The target was an HPt domain-containing protein from Thiothrix.

Target sequence: MTAHSPINATTYAELQEIMADEFAEIIDFFITDTESSLKLLQHCVDTQDSAQVGTICHKLKSSSKIIGAFELAEFTRLLEDYKDHQNQTAAALHISQMREEFSRVLTWLKQQPAIA

Starting nanobody, numbered sequentially along the chain: EVQLVESGGGVVQPGGSLRLSCAASGFTSTLSVMYWYRQAAGIERELIAAIDIFGDTKYVDSVKGRFTISRDNSENTMYLQMNSLRAEDTGLYYCARVFMASDVDDPREDDIDSWGQGTLVTVSS

Backbone model:
């Protein structure tokens, strides 16, 4: 159990201010894209497609940082290293960490008025 | 769906200037990193400049000090000011977008979700 929010509230509020009317669409895109990416990442690790793991993680790390999901971004960064080392045990751990953290992120997002 | 349309290309003499524009329409999210690429005849397209949502920029060495990328989010338009043009700057100039990105430090062509069709710049004496 972490003692802090899965989303940095300051970063999230800044994104909301910048995006204005498109903010809800951005968050919906993030949720849908992250769900799809996690499924694809599992498949790519299972089939040892390390180049695709690297590509997916690079984009997901960026989108996670943008919304303020810094712990999710960190676990994604750790899985990105799979492209260089293909360590299956580390990859399985990092995918599990990403799924758990995304669940926390999703729960937090669903409690916000702009997402309801 | 976003469409990117470049304009401002033309024929100029060496030492001249041009200002390219990249107008976005459709899904014009400002949550994107914008790029300029160029392609000379017989050469692979190359990244020359990038700008993120915070206004941070990157340039390849060959254009530093001569080219300036900028963006106007209220007009959904990105610009490339090209000064001190040289014959080697001749080529087709493309704008490109990566949606849901903020990092100009590690640009990857695989991340690009939209390309313009290009505007031709010819630098000849």
């Amino acid at each position: 159990m972490t003692a802090h929010s899965p989303i940095n509230a300051t970063t999230y509020a800044e994104l909301q201010e910048i995006m204005a009317d498109e903010f809800a669409e951005i968050i919906d895109f993030f949720i849908t894209d992250t769900e799809s990416s996690l499924k694809l990442l599992q498949h790519c690790v299972d089939t040892q497609d390390s180049a695709q793991v690297g590509t997916i993680c690079h984009k997901l790390k960026s989108s996670s940082k943008i919304i303020g999901a810094f712990e999710l971004a960190e676990f994604t960064r750790l899985l990105e290293d799979y492209k260089d080392h293909q360590n299956q045990t580390a990859a399985a751990l990092h995918i599990s960490q990403m799924r758990e953290e995304f669940s926390r992120v999703l729960t937090w997002l669903k409690q916000q008025p702009a997402i309801a | 769906e976003v469409q990117l349309v470049e304009s401002g290309g033309g024929v100029v003499q060496p030492g001249g200037s041009l200002r390219l524009s990249c107008a976005a329409s459709g899904f014009t999210s400002t949550l994107s990193v914008m790029y300029w690429y160029r392609q000379a005849a017989g050469i692979e397209r190359e990244l020359i400049a990038a700008i993120d949502i915070f206004g941070d920029t990157k340039y390849v060495d060959s254009v530093k000090g001569r080219f300036t990328i900028s963006r106007d989010n209220s007009e959904n338009t990105m610009y490339l000011q090209m000064n001190s043009l040289r014959a080697e700057d001749t080529g087709l100039y493309y704008c490109a977008r990566v949606f849901m990105a903020s990092d100009v430090d590690d640009p990857r062509e695989d991340d690009i979700d939209s390309w313009g069709q290009g505007t031709l710049v010819t630098v000849s004496s």

Every structure and every effect on binding described here came from computation rather than experiment.

## Trial 1: L31N and D106E

Together, L31N and D106E were expected to reduce affinity. In CDR1, binder Leu31 had nestled against target Leu15, Met19, Ile26 and Ile66, while Asp106 in CDR3 had only grazed target His58. The variant could not be placed reliably. A polar amide probably suited that hydrophobic patch poorly, though neither change was tested alone.

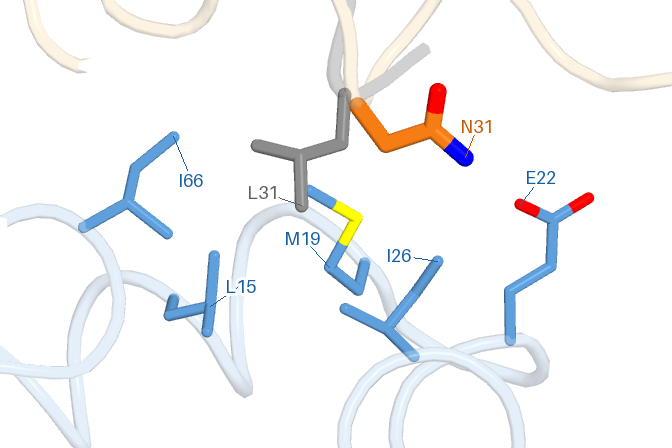
L31N, with the old side chain gray, the new one orange, and target Leu15, Met19, Glu22, Ile26 and Ile66 blue. Throughout, dashed lines are the polar contacts of just the one model drawn; only those that persist from model to model count as bonds in the text.

## Trial 2: I53L and D110A

With I53L and D110A, predicted affinity was higher, and both entered the parent sequence. Neither original residue had touched the target consistently. Now Leu53 in CDR2 brushed target Ile18 and Met19, and Ala110 in CDR3 brushed target Thr55. Such faint contacts did not explain the gain.

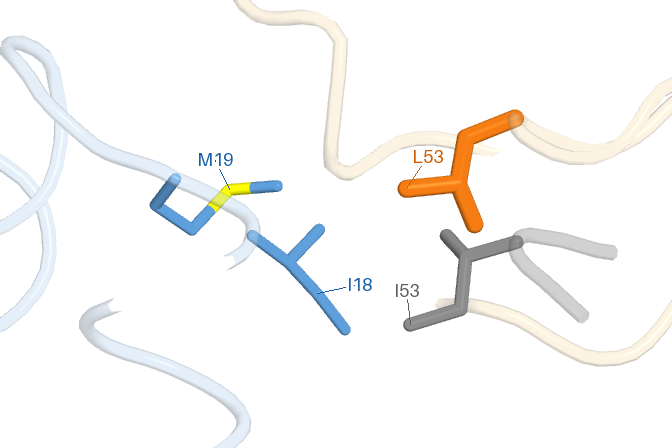
I53L beside target Ile18 and Met19.

## Trial 3: D111Y

D111Y was expected to hurt. In CDR3, Asp111 had hydrogen-bonded to target His58 and rested against Lys59. Tyrosine lay against both and target Thr55, with a backbone hydrogen bond to Lys59, but binder positions 106, 108 and 111 all lost their hydrogen bonds to His58. The bulky ring apparently disrupted a polar network.

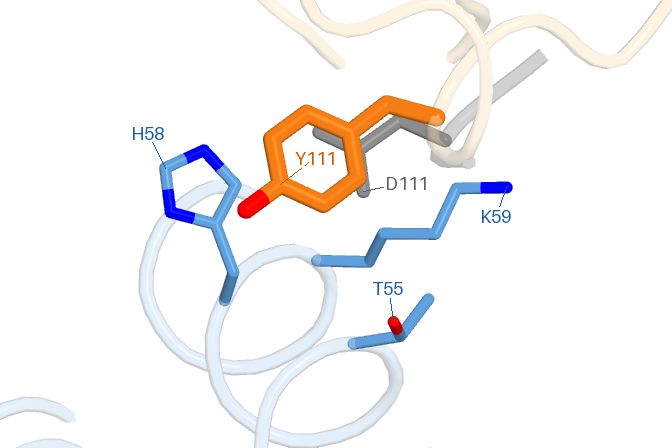
D111Y with target Thr55, His58 and Lys59.

## Trial 4: S102L

S102L was expected to enhance affinity and was carried forward. Serine at this CDR3 position had scarcely reached target Ile66, whereas leucine packed against it, plausibly because a longer, nonpolar side chain could cover that hydrophobic surface. Binder Thr30 also gained packing against target Glu22.

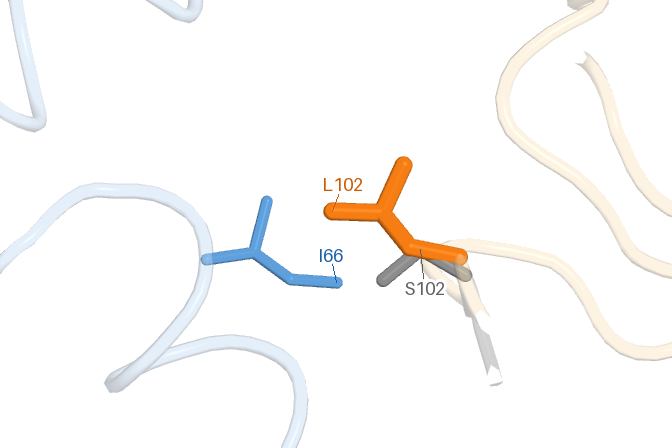
S102L next to target Ile66.

## Trial 5: T30N and M100L

Predicted affinity was much lower with T30N and M100L. Binder Asn30 preserved threonine's contacts with target Glu22. In CDR3, Leu100 kept methionine's contacts with target Phe29 and Ser63 but exchanged target Ile26 for Phe30. Binder Ser29 lost its hydrogen bond to Glu22, although binder Asp113 gained a salt bridge to target Lys59. Branched leucine may have fitted less well than flexible methionine, but either change could have been responsible.

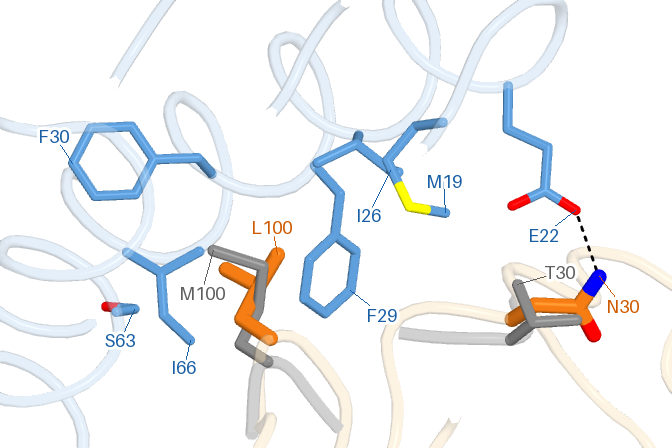
M100L and T30N among target residues including Glu22, Ile26, Phe29, Phe30 and Ser63.

## Trial 6: L53F and F54I

The CDR2 pair L53F and F54I was expected to hurt. Binder Phe53 settled against target Ile18, which leucine had only brushed, while position 54 lost its own packing there. Binder Met100 added contact with target Phe30 and a backbone hydrogen bond to Ser62. Moving the aromatic ring one position along seemed a poor exchange.

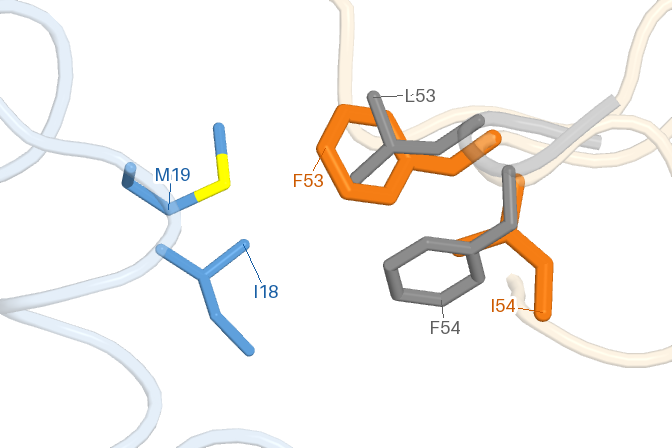
L53F and F54I near target Ile18 and Met19.

## Trial 7: T30E and D111Q

T30E with D111Q was expected to reduce affinity sharply. Binder Glu30 kept the backbone hydrogen bond to target Glu22, but lost threonine's side-chain bond and packing, and brought two negative charges together. Binder Gln111 still leaned on target His58, without aspartate's hydrogen bond to it or contacts with Lys59. Both repulsion and lost bonds may have contributed.

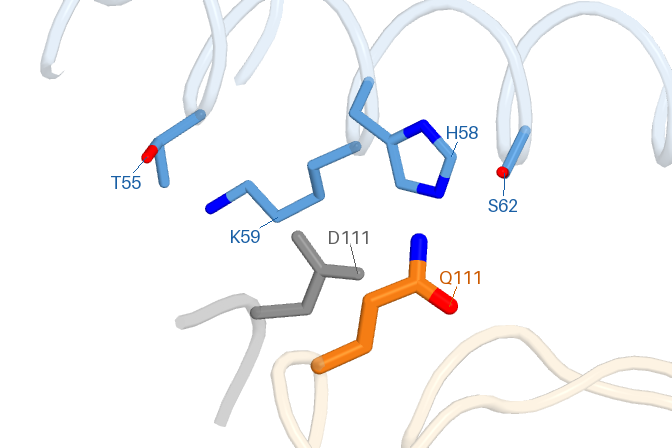
D111Q with target Thr55, His58, Lys59 and Ser62.

## Trial 8: F27E and F99W

After F27E and F99W, predicted affinity was far lower. Phe27 in CDR1 had lain against target Glu25 and Phe29; glutamate made no lasting contact. Trp99 in CDR3 met target Phe29 as phenylalanine had, and binder Thr30 lost its packing against target Glu22. Replacing a ring with an acid near Glu25 seemed the likelier cause, though it was not isolated.

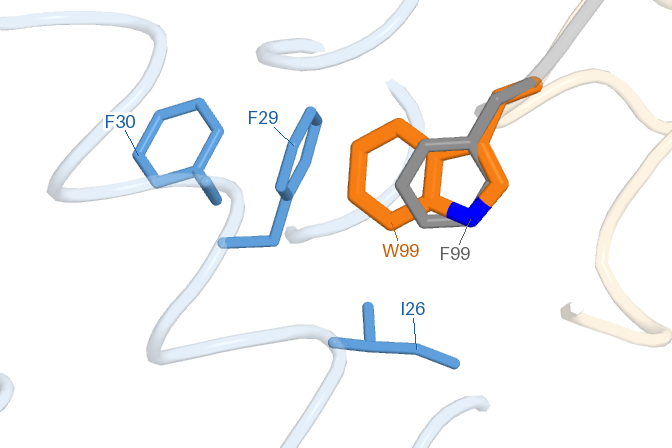
F99W beside target Ile26, Phe29 and Phe30.

## Trial 9: S29D and D113S

Combining S29D and D113S was expected to hurt badly. Ser29 in CDR1 had hydrogen-bonded to target Glu22, while Asp113 in CDR3 had lightly touched target Lys59. No dependable model of the new complex emerged, so repulsion between binder Asp29 and Glu22 remained only a plausible explanation.

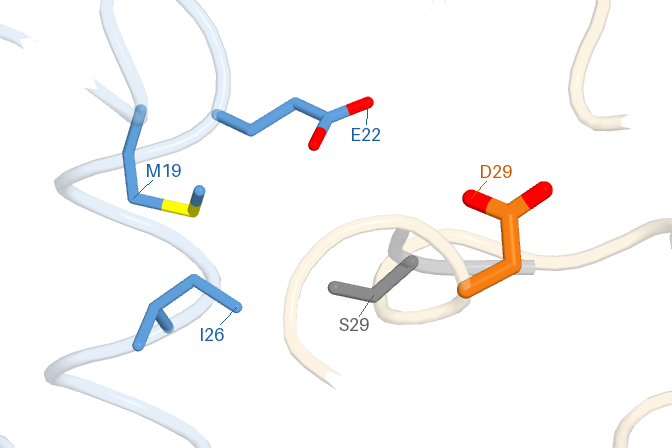
S29D with target Met19, Glu22 and Ile26.

## Trial 10: L31Q and P107G

L31Q and P107G gave much lower predicted affinity. Binder Leu31 had contacted target Leu15, Met19 and Ile26, and Pro107 in CDR3 had skimmed target His58. The variant's placement was uncertain. As in the first trial, a polar residue at position 31 may have suited the hydrophobic patch poorly, although glycine could also have loosened CDR3.

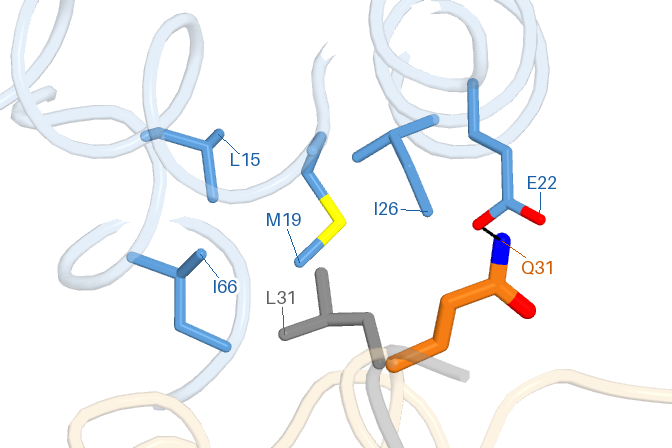
L31Q amid target Leu15, Met19, Glu22, Ile26 and Ile66.

## Trial 11: F54I

On its own, F54I was expected to reduce affinity. The binder's phenylalanine had covered target Ile18, whereas isoleucine found no stable partner. Binder Ser29 also lost its hydrogen bond to target Glu22, while binder Met100 gained contact with target Phe30. Hydrophobicity alone seemed insufficient at position 54 without the ring's reach.

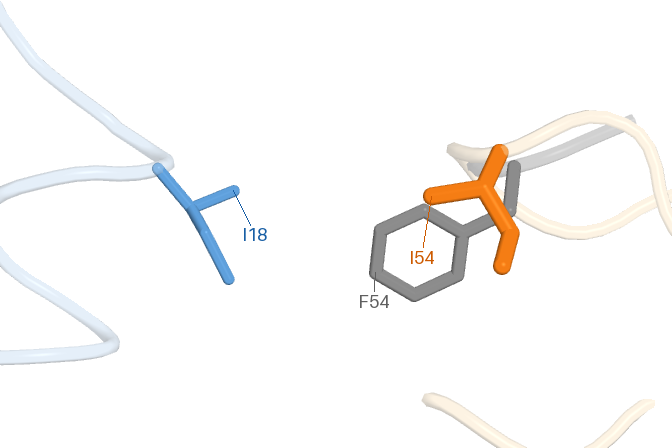
F54I beside target Ile18.

## Trial 12: S29Y and A110Y

For S29Y with A110Y, predicted affinity was far below that of the parent sequence. Binder Tyr29 lost serine's hydrogen bond to target Glu22 and held no steady contact. Binder Tyr110 packed against target Thr55, which alanine had only grazed. Tyrosine was perhaps too large for position 29, though the changes were not separated.

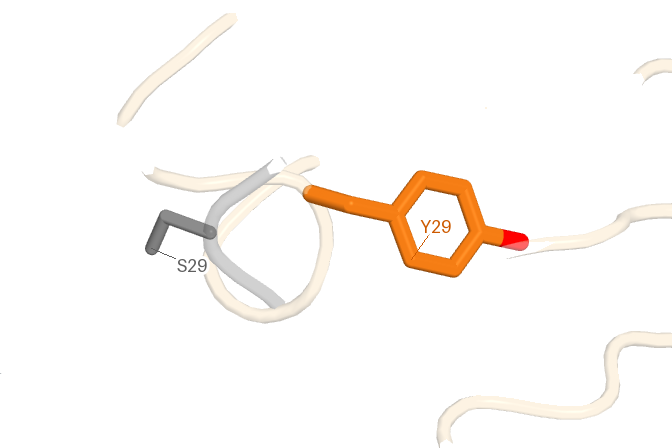
S29Y, with the old binder laid onto the new pose and no target residue close enough to be drawn.

## Trial 13: S29N and T30S

S29N and T30S were expected to help, and both joined the parent sequence. Where binder Ser29 had bonded to target Glu22, asparagine hydrogen-bonded to that residue's backbone and to target Glu25, and packed against Glu22 and Ile26. Binder Ser30 kept threonine's hydrogen bonds to Glu22 without its packing. Binder Met100 gained contact with target Phe30, and binder Asp113 a salt bridge to target Lys59. A neutral amide seemed well matched to the acidic stretch of helix.

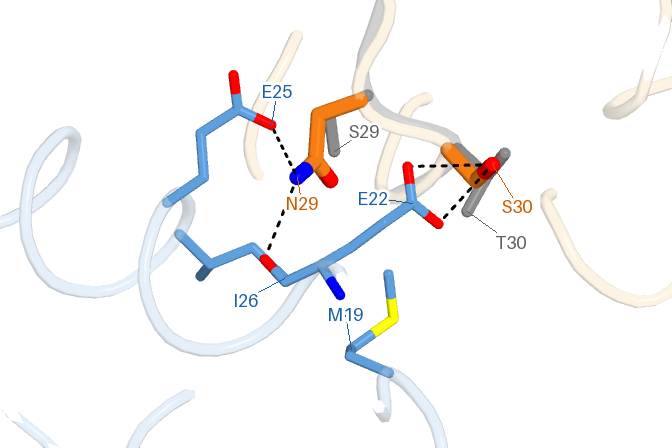
S29N and T30S with target Met19, Glu22, Glu25 and Ile26.

## Trial 14: N29S

Predicted affinity was lower after N29S. The binder's serine merely brushed target Glu22 and Ile26, giving up asparagine's hydrogen bonds and packing. Because binder Ser30 stayed in place, this comparison isolated the benefit of Asn29, which probably came from its longer reach and hydrogen-bond-donating amide.

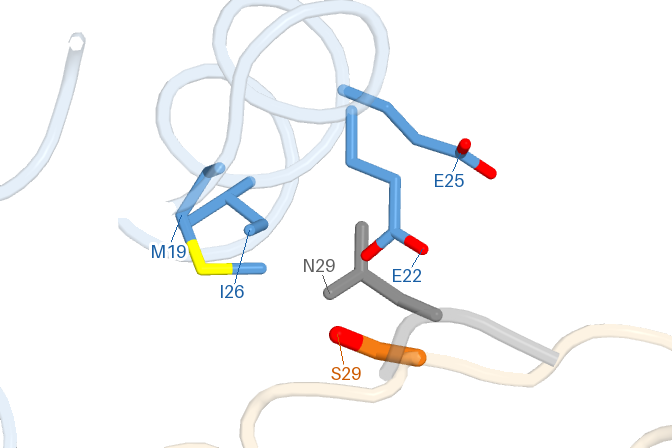
N29S near target Met19, Glu22, Glu25 and Ile26.

## Trial 15: S30L and M100Q

S30L and M100Q were expected to reduce affinity greatly. Binder Ser30 had hydrogen-bonded to target Glu22, and binder Met100 had sat among target Ile26, Phe29, Phe30 and Ser63. The variant had no trustworthy predicted arrangement. One change removed a hydroxyl beside an acid and the other brought polarity to a largely hydrophobic site, so either could have mattered.

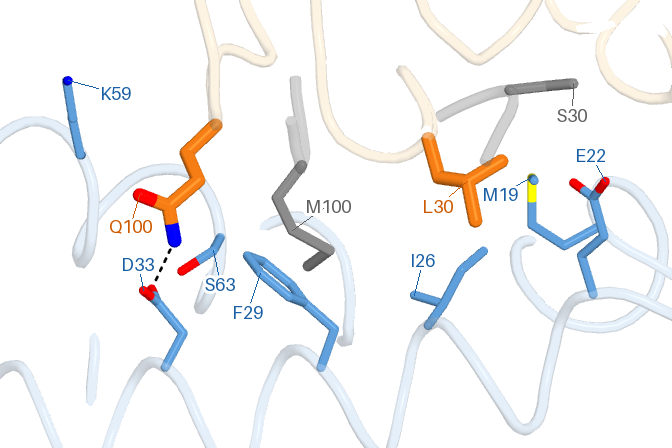
M100Q and S30L among target residues including Glu22, Ile26, Phe29 and Ser63.

## Trial 16: F27K and F54I

Pairing F27K with F54I was expected to hurt severely. Binder Lys27 only grazed target Glu22 and Glu25, losing the ring's packing against target Glu25 and Phe29, and position 54 again lost target Ile18. Binder Asn29 lost its contacts with both glutamates, although binder Thr28 and Phe99 gained packing against target Ile26. F54I alone had cost less, suggesting that a complementary charge could not replace Phe27.

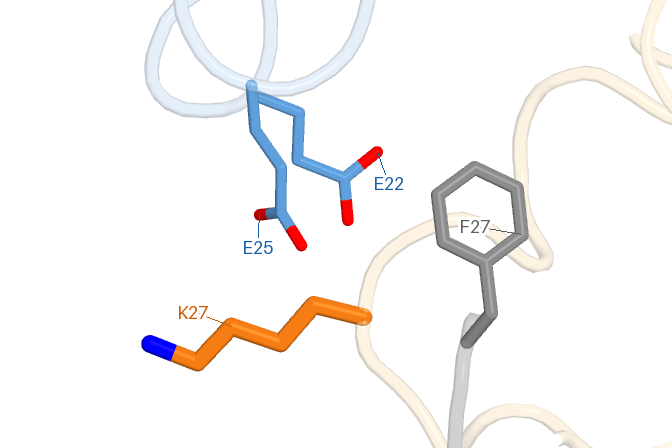
F27K near target Glu22 and Glu25, with the old binder laid onto the new pose.

## The resulting design

The best design came from trial 13. It carried S29N, T30S, I53L, S102L and D110A, with a confidently modelled interface and predicted affinity far higher than at the start.

Final sequence: EVQLVESGGGVVQPGGSLRLSCAASGFTNSLSVMYWYRQAAGIERELIAAIDLFGDTKYVDSVKGRFTISRDNSENTMYLQMNSLRAEDTGLYYCARVFMALDVDDPREADIDSWGQGTLVTVSS

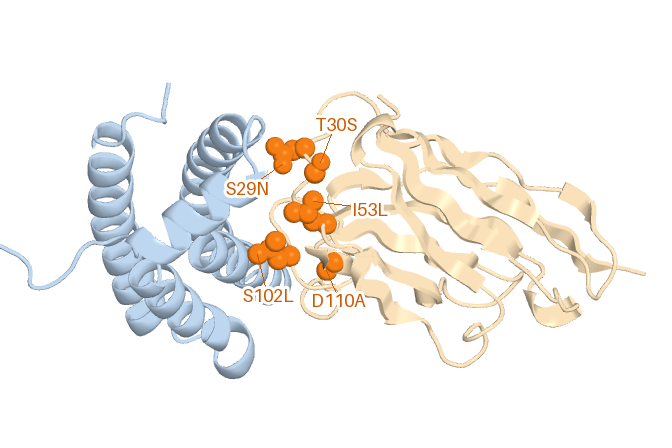
The whole final complex, with the target pale blue, the binder pale orange, and side chains that differ from the start as orange spheres.

Across the target's hydrophobic helical surface, the predictions favored substantial nonpolar side chains. Binder Leu31 met target Met19 and Ile26, binder Phe27 and Phe99 shared target Phe29, and binder Met100 reached target Ile26, Phe29 and Phe30. Single changes most directly supported an aromatic ring at binder position 54, against target Ile18, and leucine at 102, against target Ile66.

At the polar sites, they favored compact, neutral hydrogen-bond donors, binder Asn29 and Ser30, facing target Glu22 and Glu25. They also favored keeping binder Asp111 against target His58 and Lys59, within a network in which binder Asp106 bonded to target Ser62, binder Arg108 to target His58 and Glu80, and binder Asp113 to Lys59.

The predictions disfavored tyrosine at binder position 111 and, judging from paired changes alone, acidic or bulky residues at 29 and 30, charges at 27, polar amides at 31, and leucine or glutamine at 100.